The starting design is an 81-residue minibinder that lays its first strand along a strand of its target, the small subunit of nitrite reductase (NADH).

Target sequence: MSSWTTVCQFEDLIPNTGVCALHNGEQVAIFLEKSEQKVYAISNYDPIGKANVLSRGIVADVQGTFTVASPLYKQHFALASGECLEEPENSVKSYDVRVHEGEVQLAN

Starting design: SKNVMKITKFLERFFSGETLKEFVYYLKRFLANPKLLSMPPYDEEKDITVFFEKKGGKVYVDVTYLKGGEYVTDTLIVPLN

Modelled complex:
Amino acid sequence: MSSWTTVCQFEDLIPNTGVCALHNGEQVAIFLEKSEQKVYAISNYDPIGKANVLSRGIVADVQGTFTVASPLYKQHFALASGECLEEPENSVKSYDVRVHEGEVQLAN
Amino acid sequence: SKNVMKITKFLERFFSGETLKEFVYYLKRFLANPKLLSMPPYDEEKDITVFFEKKGGKVYVDVTYLKGGEYVTDTLIVPLN
């Protein structure tokens, strides 16, 4: 029973920055990588900083991996997988995300 | 709406022209979608960052900019309607 929930429109995304959306009671940080027009979704919760801040982070390419650096302690979270590069035990949830007919959708 | 006008006046302290129009465009979309919790419109040319956030029944608009060699944040808070 897989389904997709629209959380925003594609034009709501700001390239190379994060937008935070509410999905099933969870805060989800959504990023648009401009050069490949690829969308990523990870938890907004920084488990190291213990705050919902990852959408505010700085997007960076770290040796070929598209990441966001937490604004609190600067750990890098891989946007495709949610892996924390510095502390893999503090990785975050990644969400299946797609753009369908101009809508940004998260899998349930 | 009242919030769009109030926030636009706040943003006019920092931006004008096409940059302001772009931020107001994103602001309107942000306010219209209840699932959106935060949105950080970006101004690459002026090293000024803007952040829109909904929390606690309020909308927070932060503008962070360089003043005298140090980063300063000015914040407008309005009720979420």

Binder Lys35, Leu37 and Ser38 pair their backbones with target Cys20 and Leu22. Binder Arg29 forms salt bridges with target Glu11 and Asp12, and several binder side chains gather around target Ile14. Below, residues belong to the binder unless marked as the target's. All structures and effects are computed, and none is measured.

The first mutant is Ser16Glu/Asp62Gln, at loop and third-strand positions with no steady target contact. Predicted binding improves. Glu16 makes no lasting contact, while Gln62 grazes target Arg56, which hardly explains the gain or shows which substitution matters. Both enter the running best.

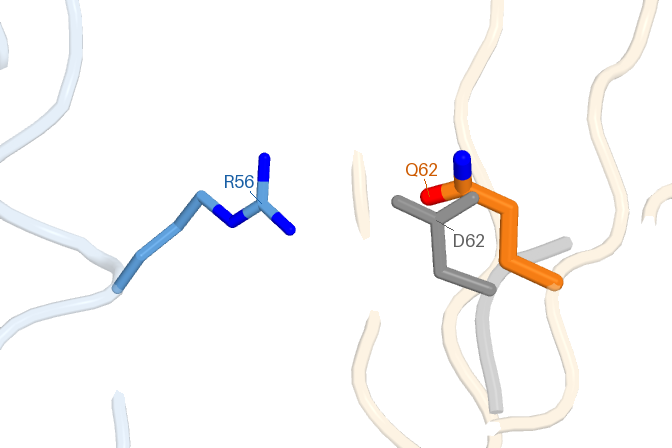
Asp62Gln beside target Arg56, with the old side chain gray, the new one orange and the target blue. Dashes in these pictures mark polar contacts in a single prediction; the text follows the consensus of the predictions, so the two can differ.

Tyr26His/Leu36Tyr changes a second-helix tyrosine resting on target Asp12 and Ile14 and a loop leucine resting on target Cys8. This mutant is expected to be far less able to bind and is dropped. It cannot be placed confidently on the target, so no contacts explain the loss.

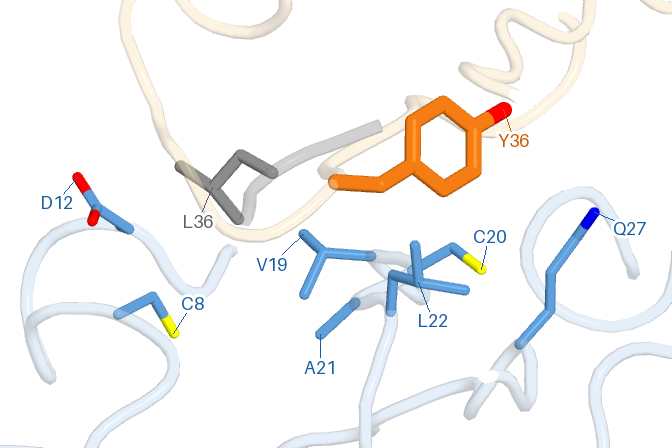
Leu36Tyr among target Cys8, Asp12 and Val19 to Leu22.

Arg29His/Lys35Phe replaces the salt-bridging arginine and a lysine that lies against target Val7 and hydrogen-bonds to the backbone of target Thr6. Modelled binding is impaired. His29 hydrogen-bonds to target Asp12 but makes no salt bridges, and Phe35 keeps only the backbone bond to target Leu22. Either loss could be responsible, and neither substitution is kept.

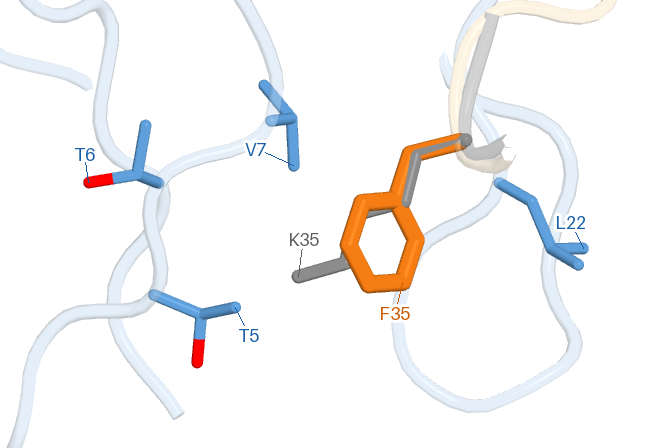
Lys35Phe with target Thr5, Thr6, Val7 and Leu22.

Leu36Met lengthens the side chain that sits on target Cys8. Modelling suggests that the binder loses affinity. Met36 reaches target Asp12 as well, but Pro40 comes off target Ile14. A longer, more flexible chain may disturb the neighboring fit, and leucine stays.

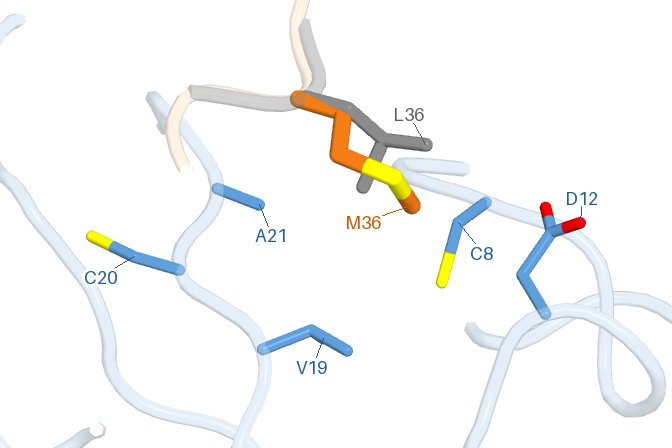
Leu36Met near target Cys8, Asp12 and Val19.

Next is Leu37Lys, where leucine covers target Cys20, Ala21, Leu22 and Gln27. It hurts predicted binding and is set aside. Lys37 retains the backbone bond but loses contact with target Ala21. This largely nonpolar patch probably offers little to repay stripping water from a charged group.

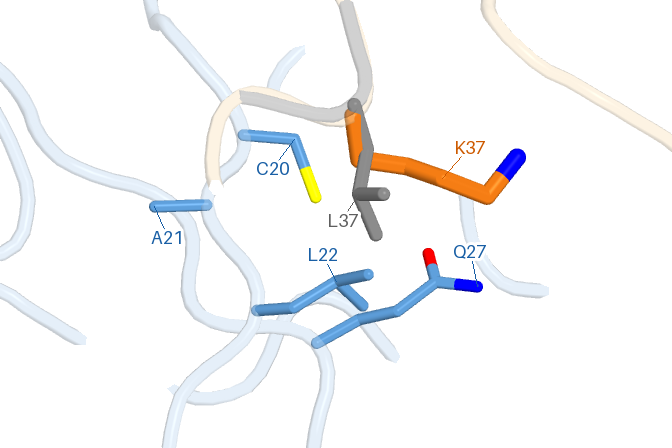
Leu37Lys against target Cys20, Ala21, Leu22 and Gln27.

Met5Glu alters a first-helix residue that has no regular contact with the target. The mutant is expected to bind about as well as the running best, which stands. Glu5 finds no partner either, the likely reason its charge matters little.

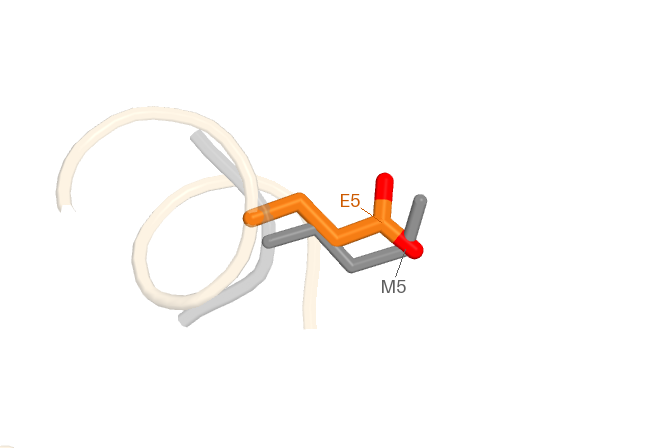
Met5Glu, with no target residue near enough to draw.

Leu36Phe puts an aromatic ring where leucine meets target Cys8. Computed binding is weaker, so it is not kept. Phe36 adds contacts with target Asp12 and Val19, while Pro40 trades target Ile14 for Val19. As with methionine, the extra reach seems to shift the neighboring loop, so touching more of the target need not mean fitting it better.

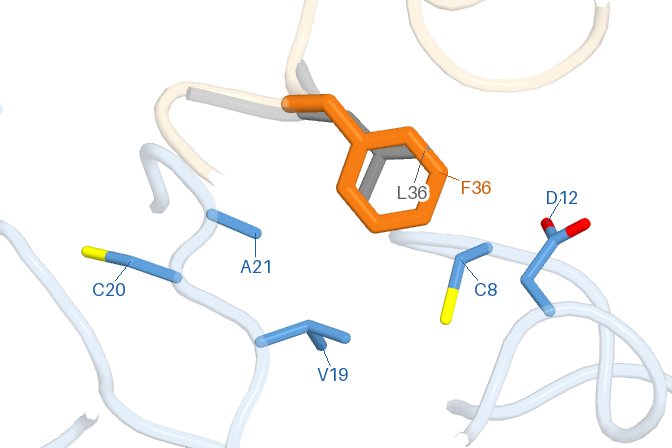
Leu36Phe near target Cys8, Asp12 and Val19.

Leu36Tyr/Met39Ile changes residues that lie on target Cys8 and Asp12, respectively. Modelling suggests a large loss of affinity, and the pair is dropped. Tyr36 touches both those target residues, Ile39 only brushes target Val19, and Pro40 leaves target Thr17. Both tyrosine mutants fare very poorly, which points to crowding at position 36, although neither isolates it.

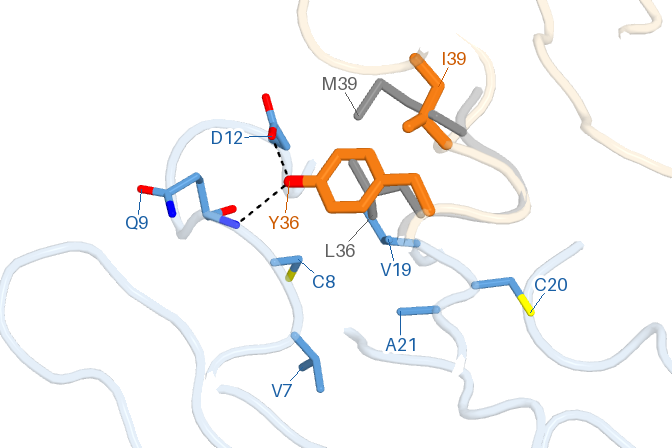
Leu36Tyr/Met39Ile with target Cys8, Asp12 and Val19.

Consider Pro40Val, at a loop proline nestled against target Ile14, Thr17 and Gly18. It helps predicted binding and joins the running best. Val40 gives up that packing for a backbone hydrogen bond to target Thr17, and Pro41 settles onto target Ile14. Unlike proline, valine has a backbone NH and no ring constraint, either of which may enable the new bond.

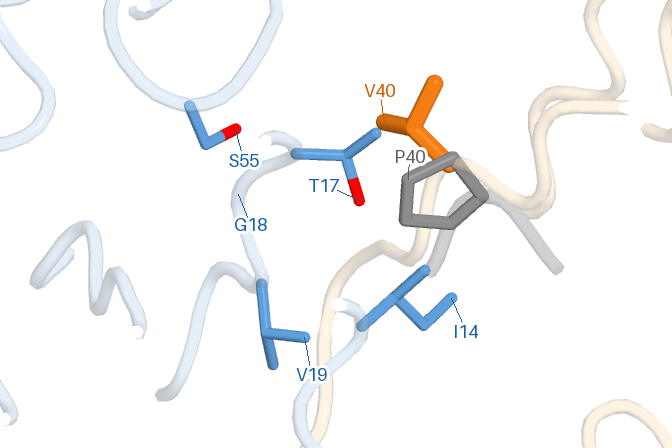
Pro40Val beside target Ile14, Thr17 and Gly18.

Tyr25Phe/Pro41Leu replaces a tyrosine hydrogen-bonded to target Glu11 and the proline on target Ile14. The mutant is predicted to be less able to bind and goes no further. Lacking the hydroxyl, Phe25 scarcely reaches target Glu11. Leu41 still meets target Ile14, and Met39 moves there from target Asp12. The cost could lie in the lost hydrogen bond, a looser loop or both.

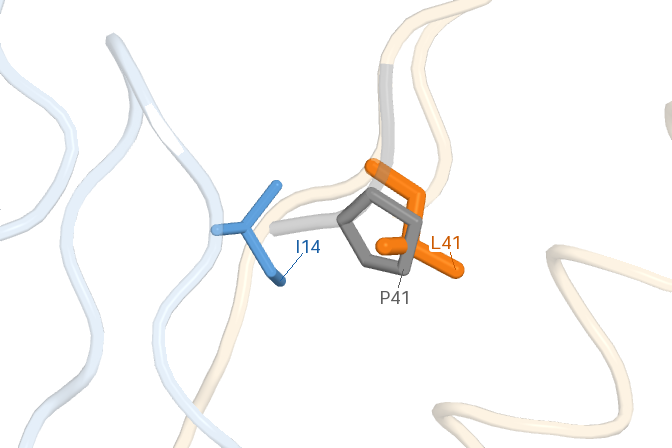
Pro41Leu against target Ile14.

Leu37Ile/Met39Leu changes the leucine on the target strand and the methionine now touching target Asp12 and Val19. Modelled binding is roughly preserved, and the running best stands. Ile37 keeps the backbone bond and nonpolar contacts while losing target Gln27, and Leu39 turns to target Ile14. Both positions appear to accept these similar hydrophobic residues, at least together.

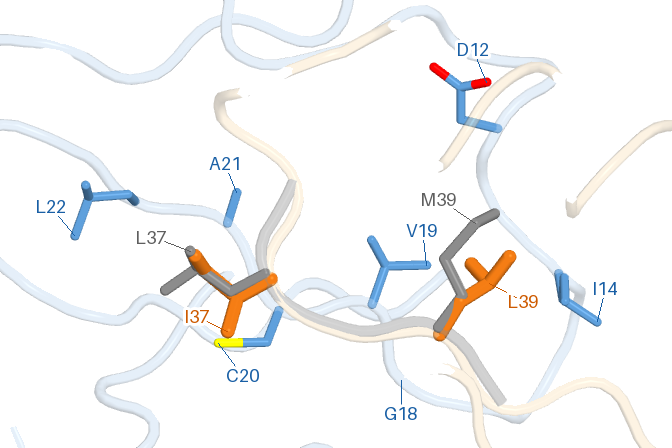
Leu37Ile/Met39Leu with target Asp12, Ile14 and Gly18 to Leu22.

Lys35Phe now comes alone, removing the lysine that engages target Thr6 and Val7. Modelling suggests a steep fall in affinity, so lysine stays. Phe35 again holds only the backbone bond to target Leu22, and a new contact between Leu36 and target Asp12 does not compensate. Lysine probably suits this strand edge because its slender chain can pack while its amine donates a hydrogen bond, which a phenyl ring cannot do.

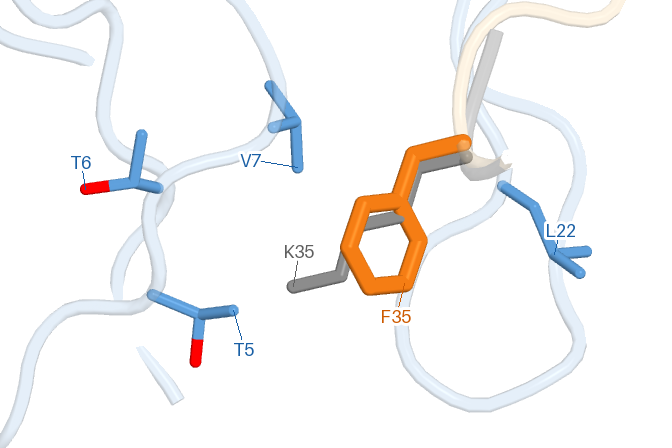
Lys35Phe beside target Thr6, Val7 and Leu22.

Next comes Phe30Leu, at a second-helix position without steady target contact. It improves predicted binding and is carried forward. Leu30 also stays off the target, but Val40 now leans on target Arg56. The smaller side chain may let the binder settle differently, though direct contacts do not explain the gain.

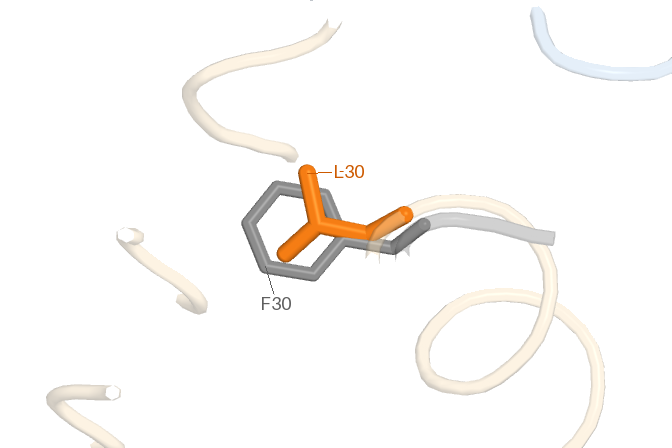
Phe30Leu, with no target residue close enough to show.

Tyr26His, this time alone, replaces a ring resting on target Ile14. The mutant is expected to be about as able to bind and is not adopted. His26 keeps that contact, although Arg29 loses its salt bridge to target Glu11. A smaller ring seems sufficient, which casts further suspicion on Leu36Tyr in the earlier pair, albeit in a different background.

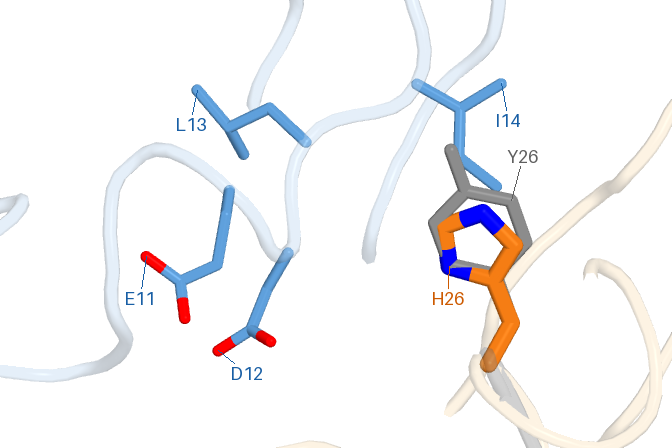
Tyr26His near target Glu11, Asp12, Leu13 and Ile14.

Leu36Val shortens the side chain now lying on target Cys8 and Asp12. Computed binding is essentially preserved, and leucine remains. Val36 only skims target Val7, Cys8 and Val19 to Ala21, while Met39 gains target Val19. The site apparently tolerates underfilling better than crowding.

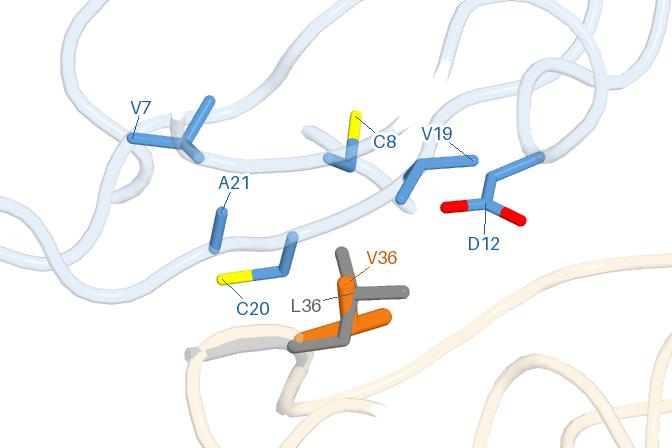
Leu36Val among target Val7, Cys8, Asp12 and Val19 to Ala21.

Pro41Gln puts a flexible polar residue in place of the proline on target Ile14. Modelling suggests that affinity drops, and proline is retained. Gln41 still touches target Ile14 and Met39 gains target Val19, so the contacts alone do not explain the loss. Proline's rigidity may matter, which would also fit the mutant containing Pro41Leu.

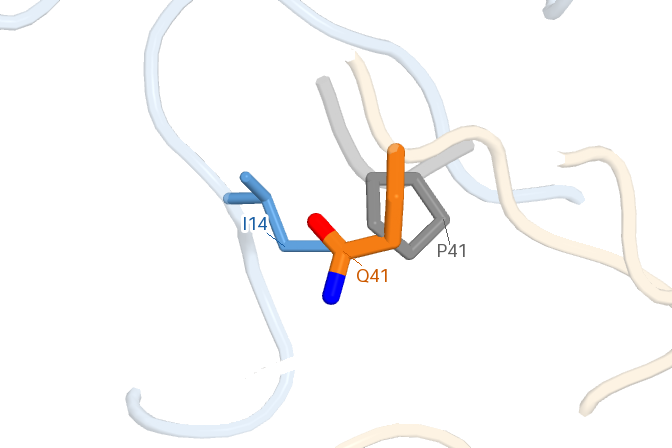
Pro41Gln against target Ile14.

Leu36Ile moves the branch point of the side chain on target Cys8 and Asp12. It makes little difference to predicted binding, leaving the running best in place. Ile36 keeps both contacts, and Met39 again picks up target Val19. This fits a preference for compact, branched side chains here.

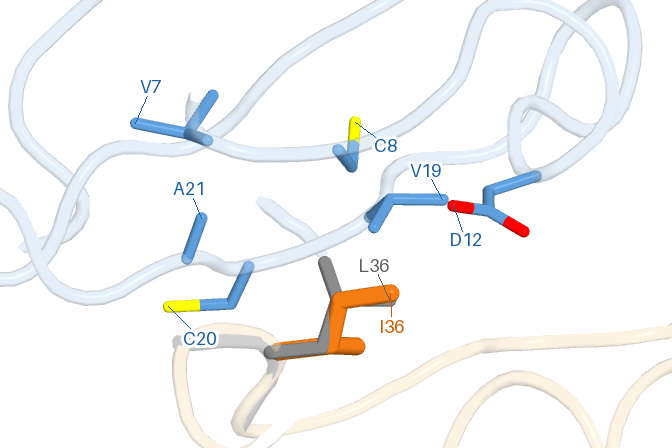
Leu36Ile near target Cys8, Asp12 and Val19.

The overall best is Ser16Glu/Phe30Leu/Pro40Val/Asp62Gln, predicted to bind far better than the starting design. Its confidently modelled interface keeps the strand pairing and adds the Val40 bond to target Thr17. Gln62 now hydrogen-bonds to target Arg56, which is flanked by Val40 and Phe51.

Final design: SKNVMKITKFLERFFEGETLKEFVYYLKRLLANPKLLSMVPYDEEKDITVFFEKKGGKVYVQVTYLKGGEYVTDTLIVPLN

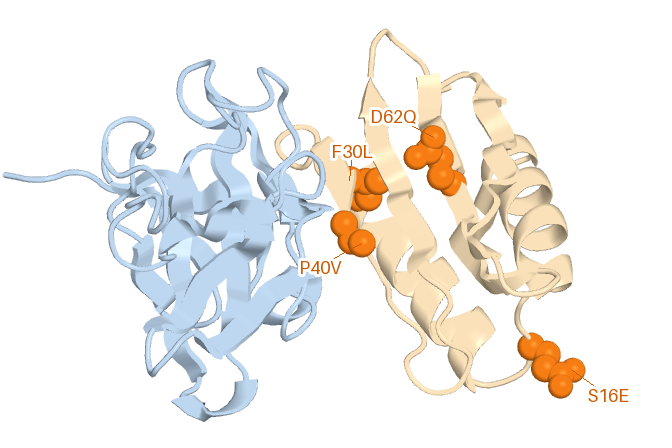
The final complex, with the target pale blue, the binder pale orange and the substituted side chains as orange spheres.

Against this target, the predictions favor a binder that pairs its backbone with target Cys20 and Leu22 through positions 35, 37 and 38. Along that stretch they favor lysine at 35, a compact branched residue at 36 (leucine, isoleucine or valine) and an aliphatic residue at 37. Beyond it they favor valine at 40, whose backbone bonds to target Thr17, with proline at 41 and a ring at 26 covering target Ile14. Leucine at 30 appears to help indirectly. Arg29 facing the target's acidic helix and Gln62 facing target Arg56 are worth retaining, though neither is tested alone. The changes to avoid are phenylalanine at 35, long or aromatic side chains at 36, lysine on the nonpolar patch at 37 and a flexible replacement for proline at 41.